# Design review: a nanobody against a bacterial DUF6794 protein

The surface covered by this nanobody was a mostly helical face of a bacterial DUF6794 domain-containing protein. It offered aromatic and aliphatic side chains, including a phenylalanine and a tryptophan on loops, interspersed with polar and charged groups.

Target sequence: MSDEVRWPRTVDQAVGVLLGLLPEDQKAKIAAMAECDLIMLHFGLGAWIRSHFGLWSGNEALLADTGTRHADDAAMVIIEALWRRLREAVVKVH

Starting nanobody: EVQLVESGGGLVQPGGSLTLSCAASGSDFSLYDMAWYRQAPGKKRELVAGIEVGRKTYYMDSVKGRFTISRDNAKNSVYLQMNSLRAEDTAVYYCAAYLASTPLFYVYWGQGTLVTVSS

In silico complex, binder last:
């Protein structure tokens, strides 16, 4: 069972993968969103996270680290964490 | 590019029912996750329900058991059946389409249809 489990196992790892994957213009779009609008990412990015991070396919570690029991909620935790990281980067341009 | 047109909104009494429709054109509808959002006066926009290309559904907690989303790829349409309507469901309802299978944020919006639940 040592095969191709390349899924992030923590929220921090998941955010790191997304930061490396997303183009800068997409990161800027996300960083500019209000927190209350993040639910708009439930589809698109959220659906991609659920399928590509194994949240439907047995990535129990990531589910546990999000503190959720459902892939939908787990993806939103990851999105909120990504958003927070991106806004921290904007604020620290000092 | 996708163009979306909502219909079916109107005035209804509490406990009543409405069916919203959203017709898509301009692209292959089968490639899109579809969703319904709503925005009440003075309130934040919220995701009501969604249906993926694989037909997996999502519902916000307050509408579970009352609202049903469905899609008909042959008619390029998504539907929201709303039952047991309450005053708190009053809002402009928007259809949204998301190109599936990409982490990129691309979303297309309709113009909205007003639902008013009032005595």
């Amino acid at each position: 069972m040592s095969d191709e489990v390349r899924w992030p196992r923590t929220v921090d790892q998941a955010v790191g993968v997304l930061l490396g994957l997303l183009p800068e213009d997409q990161k800027a779009k996300i960083a500019a969103m209000a927190e209350c609008d993040l639910i708009m990412l439930h589809f698109g990015l959220g659906a991609w996270i659920r399928s590509h991070f194994g949240l439907w396919s047995g990535n129990e570690a990531l589910l546990a680290d999000t503190g959720t029991r459902h892939a939908d909620d787990a993806a939103m935790v990851i999105i909120e964490a990504l958003w927070r990281r991106l806004r921290e980067a904007v604020v620290k341009v000092h | 590019e996708v163009q979306l047109v909502e219909s079916g909104g109107g005035l209804v009494q509490p406990g009543g029912s409405l069916t919203l429709s959203c017709a898509a054109s301009g692209s292959d509808f089968s490639l899109y996750d579809m969703a319904w959002y709503r925005q009440a006066p003075g309130k934040k926009r919220e995701l009501v329900a969604g249906i993926e290309v694989g037909r997996k559904t999502y519902y916000m907690d307050s509408v579970k058991g009352r609202f049903t989303i469905s899609r008909d790829n042959a008619k390029n349409s998504v539907y929201l059946q709303m039952n047991s309507l309450r005053a708190e469901d009053t809002a402009v309802y928007y259809c949204a389409a998301y190109l599936a299978s990409t982490p990129l944020f691309y979303v297309y919006w309709g113009q909205g249809t007003l639902v008013t639940v009032s005595s």

All structures and outcomes here were computed, so each verdict reflects a prediction about the interface and no measured affinity. Residues are numbered sequentially along each chain, without an antibody numbering scheme. Every edit was to the binder, and each design was built from and compared with the incumbent, the best design up to that point.

## The loops around target F43 and W48

The first design combined D33S in CDR1 with T102W and P103W in CDR3, and was predicted to bind far more weakly. In the starting complex, binder D33 lay against target F43, binder P103 rested on target L21 and W48, and binder T102 grazed target G44 and W48. The variant could not be placed reliably. Adjacent tryptophans may have been too bulky, and removing proline may have loosened the loop, but no edit was tested alone.

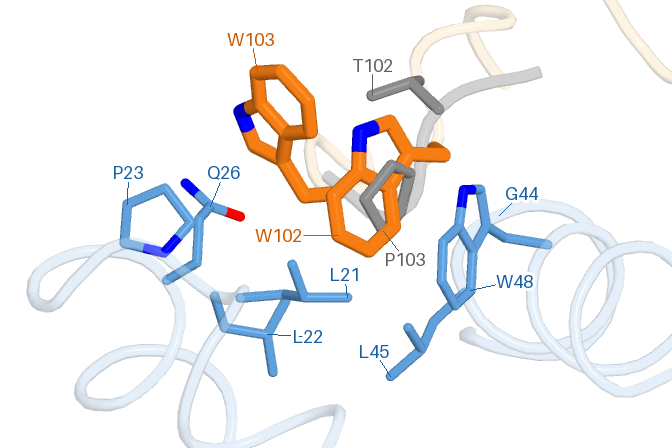
P103W and T102W near target L21, G44 and W48, with old side chains in gray, new ones in orange and target residues in blue. Each close-up shows one of several predicted models, with close polar atoms joined by dashes; a bond that most other predictions lack is treated as absent in the text.

G50D and Y58T in CDR2, together with T102P in CDR3, gave a large predicted loss. Binder G50 had only brushed target F43, while the ring of binder Y58 leaned on target H42. No dependable pose emerged afterwards. A carboxylate beside a phenyl ring, a lost aromatic contact and a newly constrained CDR3 backbone were all plausible costs.

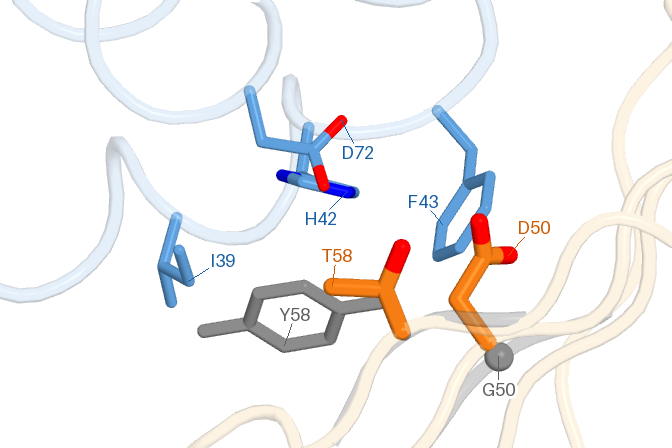
Y58T and G50D laid onto the earlier design's pose, beside target I39, H42, F43 and D72.

With A35D in CDR1, K56E in CDR2 and Y98A in CDR3, the modelled interaction got much weaker. Binder A35 had touched target F43, and binder K56 had lain along target W56. Binder Y98 had covered target F43 and G44 and hydrogen-bonded to the backbone of target M40. The variant's placement was uncertain, so it is only an inference that adding charge and removing a ring spoiled the nonpolar surroundings of target F43. The starting design remained the incumbent.

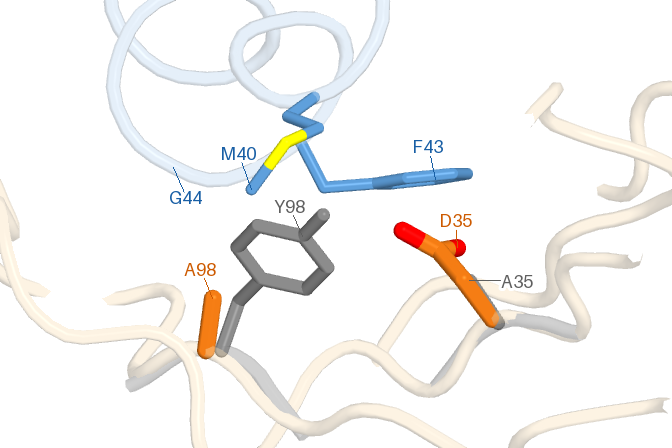
Y98A and A35D superimposed on the earlier design's pose, with target M40, F43 and G44.

## CDR3 beside target Q26

L104D, a single edit in CDR3, was predicted to boost binding. The aspartate sat against target P23 and Q26, as the leucine had, and may have suited the polar glutamine better. Elsewhere, binder S101 gained a backbone hydrogen bond to target W48, binder E52 reached target A47, and binder Y58 reached target F43. In exchange, binder Y98 lost its hydrogen bond to target M40, and binder K44 and W109 left target C36 and M40, respectively. This design became the incumbent.

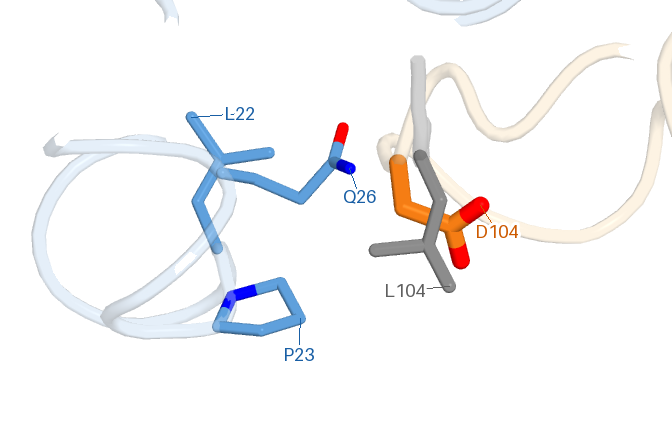
L104D next to target L22, P23 and Q26.

Predicted binding was sharply reduced by Y106S, further along CDR3. The tyrosine had hydrogen-bonded to target D25 and lain across D25 and Q26, whereas the serine scarcely reached Q26. The recently gained contacts with target A47 and W48 also disappeared, although binder W109 returned to target M40. In this background, the short side chain apparently offered nothing to replace the tyrosine's interactions.

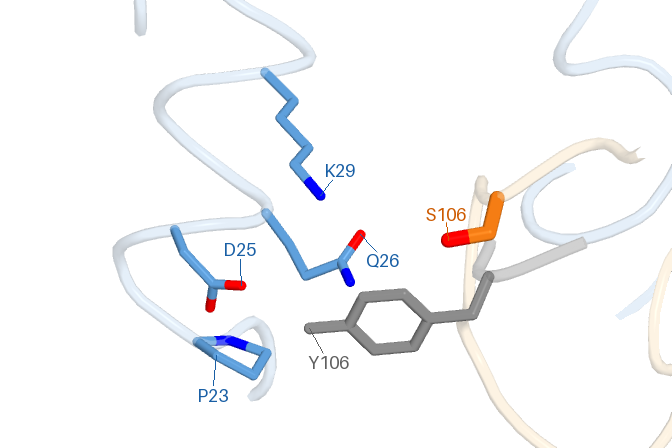
Y106S with target P23, D25, Q26 and K29.

## Target R50 and W56, and the Q26 patch

The next design carried L31I in CDR1 with E52D and V53T in CDR2, and was predicted to bind much more weakly. Binder L31 and V53 had no persistent contact with the target, but binder E52 had formed a salt bridge with target R50 and touched target F43 and A47. Aspartate keeps the charge on a shorter arm and may have fallen short of the arginine. With no reliable pose for the variant, and other edits present, that remained a guess.

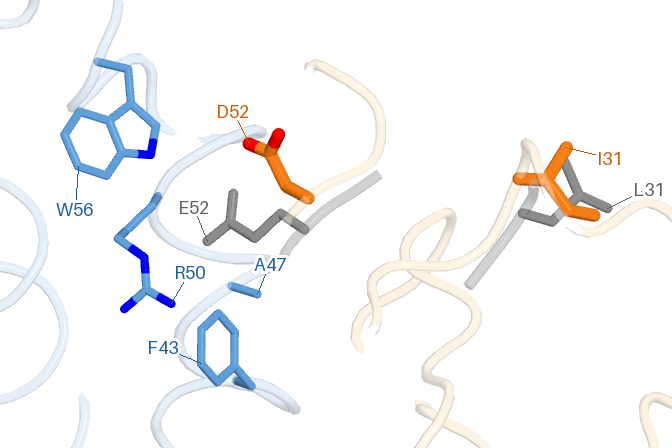
E52D and L31I, shown with target F43, A47, R50 and W56.

K56N in CDR2 brought a predicted gain. Asparagine kept the lysine's contact with target W56, and binder E52 acquired a hydrogen bond to that tryptophan. A shorter, neutral neighbour may have freed the glutamate to accept the bond. K56N was carried forward alongside L104D.

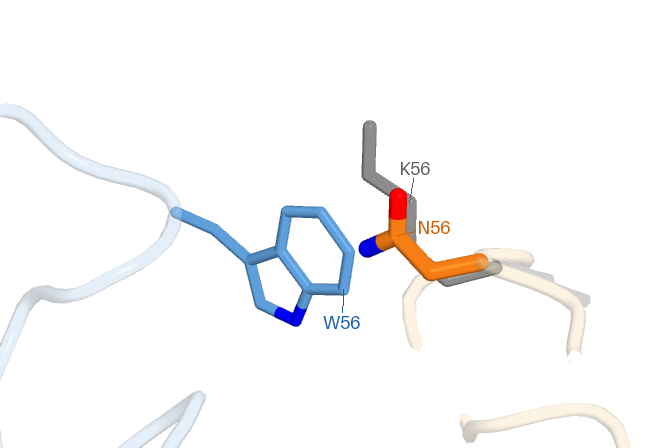
Binder edit K56N beside target W56.

Y106S was then applied to this incumbent and was predicted to diminish binding. Once more, the hydrogen bond to target D25 and the ring's contacts gave way to a glancing touch on target Q26. Binder F105 also lost its backbone hydrogen bond to target Q26, and binder D104 left target P23. A contact gained between binder D33 and target F43 evidently did not compensate.

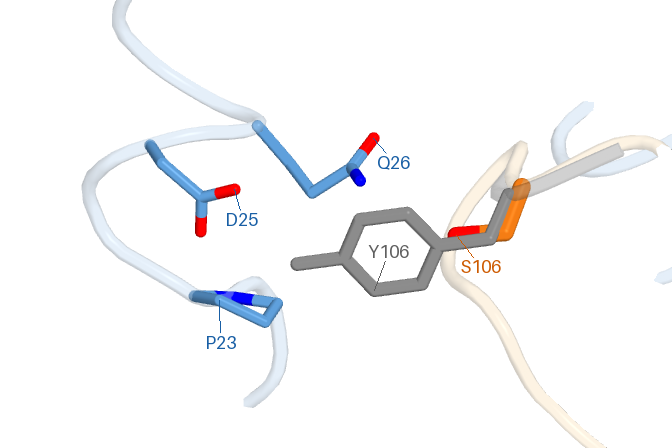
Y106S near target P23, D25 and Q26.

The modelled interaction got weaker with N56V. Valine still touched target W56, but the hydrogen bond between binder E52 and that tryptophan was gone. This suggested that binder position 56 mattered partly through its effect on nearby residues, which a branched, nonpolar side chain supported less well.

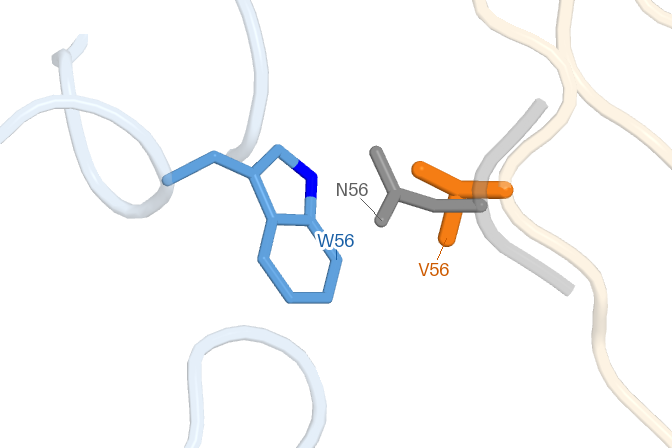
Binder edit N56V beside target W56.

A design combining N56H in CDR2 with Y106S and V107A in CDR3 was predicted to bind more tightly. Histidine maintained the contact with target W56, and binder position 107 stayed clear of the target as either valine or alanine. Binder S106 gave up the tyrosine's hold on target D25, but this time hydrogen-bonded to target Q26. Binder D104 also bonded to that glutamine while leaving target P23, and binder F105 reached target L45.

A glutamine amide can both donate and accept hydrogen bonds, so this richer network may explain why serine was now tolerated. The gain could not be assigned to any one edit, and all three passed into the new incumbent.

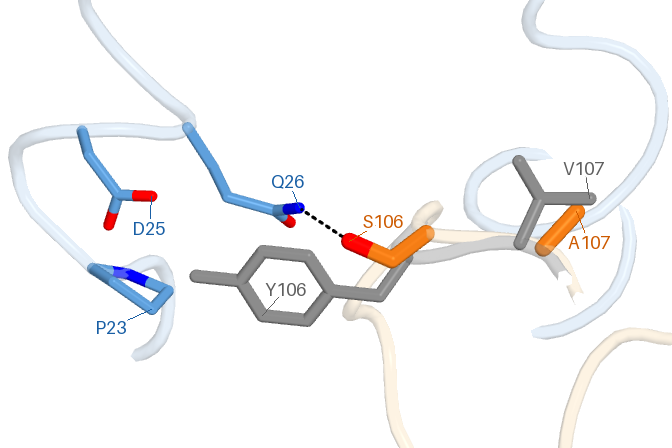
Y106S and V107A with target P23, D25 and Q26.

## CDR2 across target H42, W56 and D72

Y58N reduced predicted binding. The tyrosine had spanned target H42, F43 and D72, and the asparagine kept the first two while hydrogen-bonding to D72. Around target F43, binder D33 and E52 moved into contact and binder framework residue L47 dropped out. The new hydrogen bond seemed a poor trade for the broad surface of an aromatic ring.

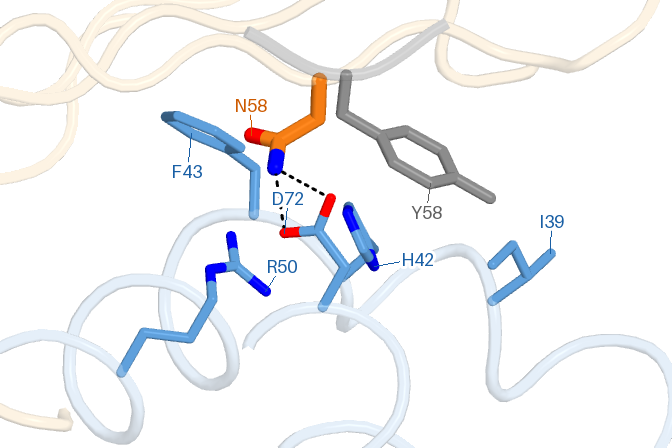
Y58N among target I39, H42, F43, R50 and D72.

Together, L31R, E52D and H56N produced a predicted loss. Binder R31 made no lasting contact, and binder N56 still met target W56. The clearest change was at binder position 52. Glutamate had formed the salt bridge to target R50, hydrogen-bonded to target W56 and touched target A47, whereas aspartate lay only against target F43. Binder Y58 and M60 also lost target D72 and I39, respectively. The glutamate's reach therefore looked valuable despite its closeness to the like charge of target D72, although E52D was not isolated.

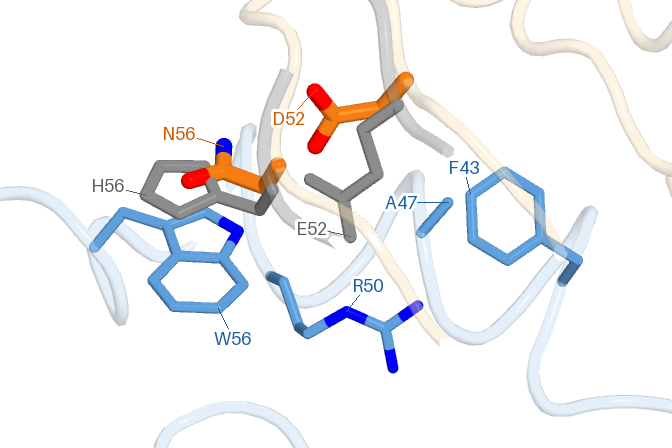
E52D and H56N with target F43, A47, R50 and W56.

H56I and Y58K in CDR2, with P103N in CDR3, were predicted to diminish binding greatly. Binder I56 stayed on target W56, but binder K58 retained only target H42 of the tyrosine's partners. Binder P103 had nestled against target L22 and W48, while asparagine merely skimmed target P23 and Q26. The nanobody shifted, with its E52 leaving target A47 and W56 for F43, and its W109 meeting target M40. Losing ring contacts in both loops probably unseated it, though each edit's share was unknown.

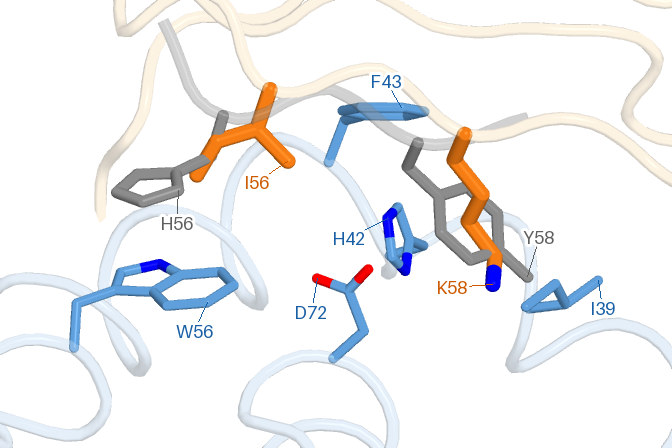
Y58K and H56I with target I39, H42, F43, W56 and D72.

The design with H56M alone was predicted to bind more weakly. Methionine touched target W56 just as histidine had, so the local contact did not explain the result. Further away, binder L47, Y58 and M60 lost target F43, D72 and I39, respectively, while binder D33 and E52 met target F43. The compact, polar histidine may have held this region in a better position than the flexible methionine did.

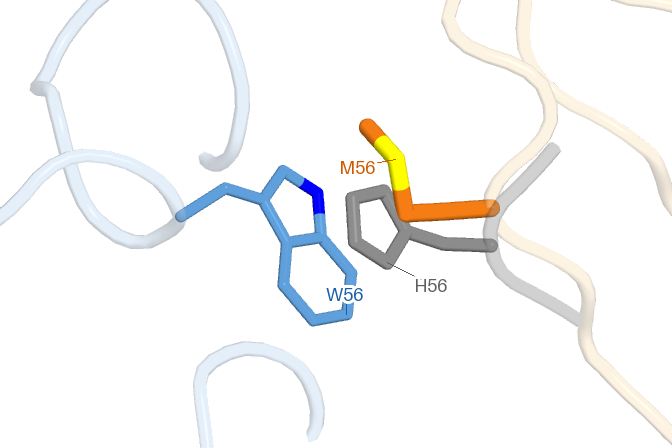
Binder edit H56M beside target W56.

## CDR1 and the CDR3 segment near target W48

L31K in CDR1 left predicted binding essentially unchanged. Neither leucine nor lysine engaged the target consistently, which probably explains why adding a charge there mattered so little. The incumbent was retained.

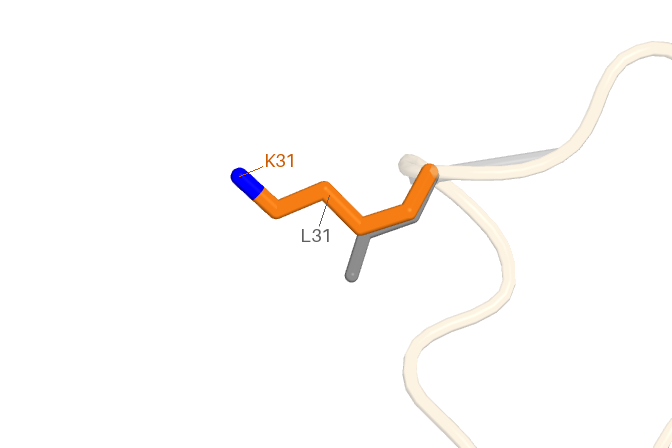
L31K, with no target residue close enough to be drawn.

A35I, also in CDR1, weakened the modelled interaction. Both side chains touched target F43, but with isoleucine, binder E52 came against that ring and no longer rested on target W56. Binder Y58 lost target D72, and binder M60 lost target I39. The extra branched bulk may have crowded the phenylalanine and disturbed the surrounding fit.

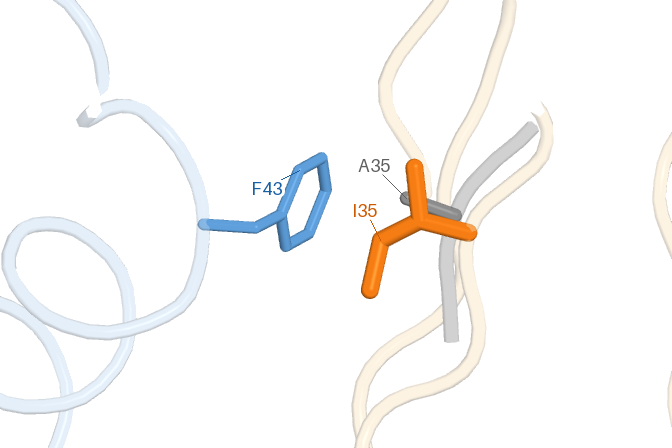
A35I against target F43.

With T102M in CDR3, predicted binding stayed about the same. Methionine, like threonine, made only marginal contact with target W48, and binder F105 lost its contact with target L45. The longer nonpolar side chain appeared to find nothing further to cover, and the edit was not kept.

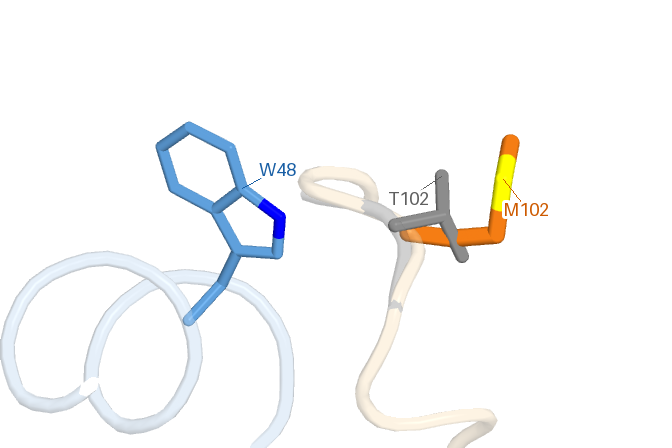
T102M near target W48.

## The whole interface

The best design overall was the incumbent formed by N56H, Y106S and V107A. It differed from the start by K56H, L104D, Y106S and V107A, was predicted to bind far more tightly, and had a confidently modelled interface.

Final nanobody: EVQLVESGGGLVQPGGSLTLSCAASGSDFSLYDMAWYRQAPGKKRELVAGIEVGRHTYYMDSVKGRFTISRDNAKNSVYLQMNSLRAEDTAVYYCAAYLASTPDFSAYWGQGTLVTVSS

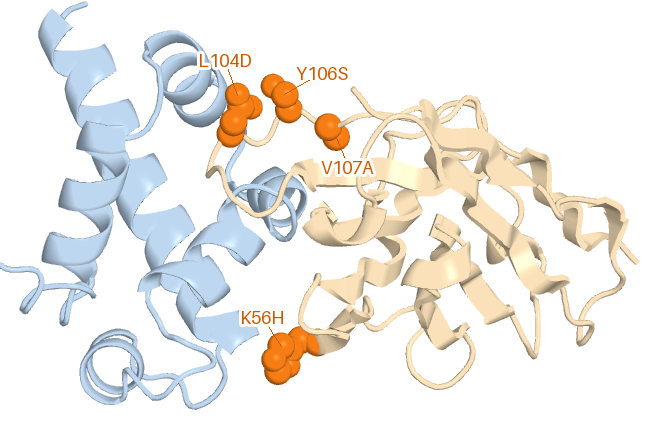
The whole final complex, with the target in pale blue, the binder in pale orange and side chains that differ from the start as orange spheres.

The predictions favored a close, largely nonpolar fit around target F43, built from a small binder A35, aliphatic L47, and aromatic Y58 and Y98. The framework extended this patch, with binder Y37 on target M40, binder M60 on target I39, and a salt bridge from binder K44 to target D37. In CDR2, they favored a glutamate at binder position 52, long enough to reach target R50 and W56, and a compact polar residue at binder position 56, where asparagine outranked lysine and valine, and histidine outranked methionine.

In CDR3, the favored arrangement set binder P103 against target L22 and W48, with a backbone hydrogen bond from binder S101 to that tryptophan. Binder F105 lay among target K29, I30, L41 and L45, while its backbone joined binder D104 and S106 in hydrogen-bonding to target Q26. Binder positions 31 and 102 tolerated lysine and methionine, respectively, without benefit.

The predictions argued against added bulk at binder position 35, nonpolar replacements at 56 and loss of the ring at 58. Less directly, since the evidence came from combined edits, they disfavored new acidic residues beside target F43, shortening binder E52, and replacing binder Y98 or P103. Serine at binder position 106 was a predicted loss on its own, and appeared in a favored design only alongside binder H56 and A107, where it hydrogen-bonded to target Q26.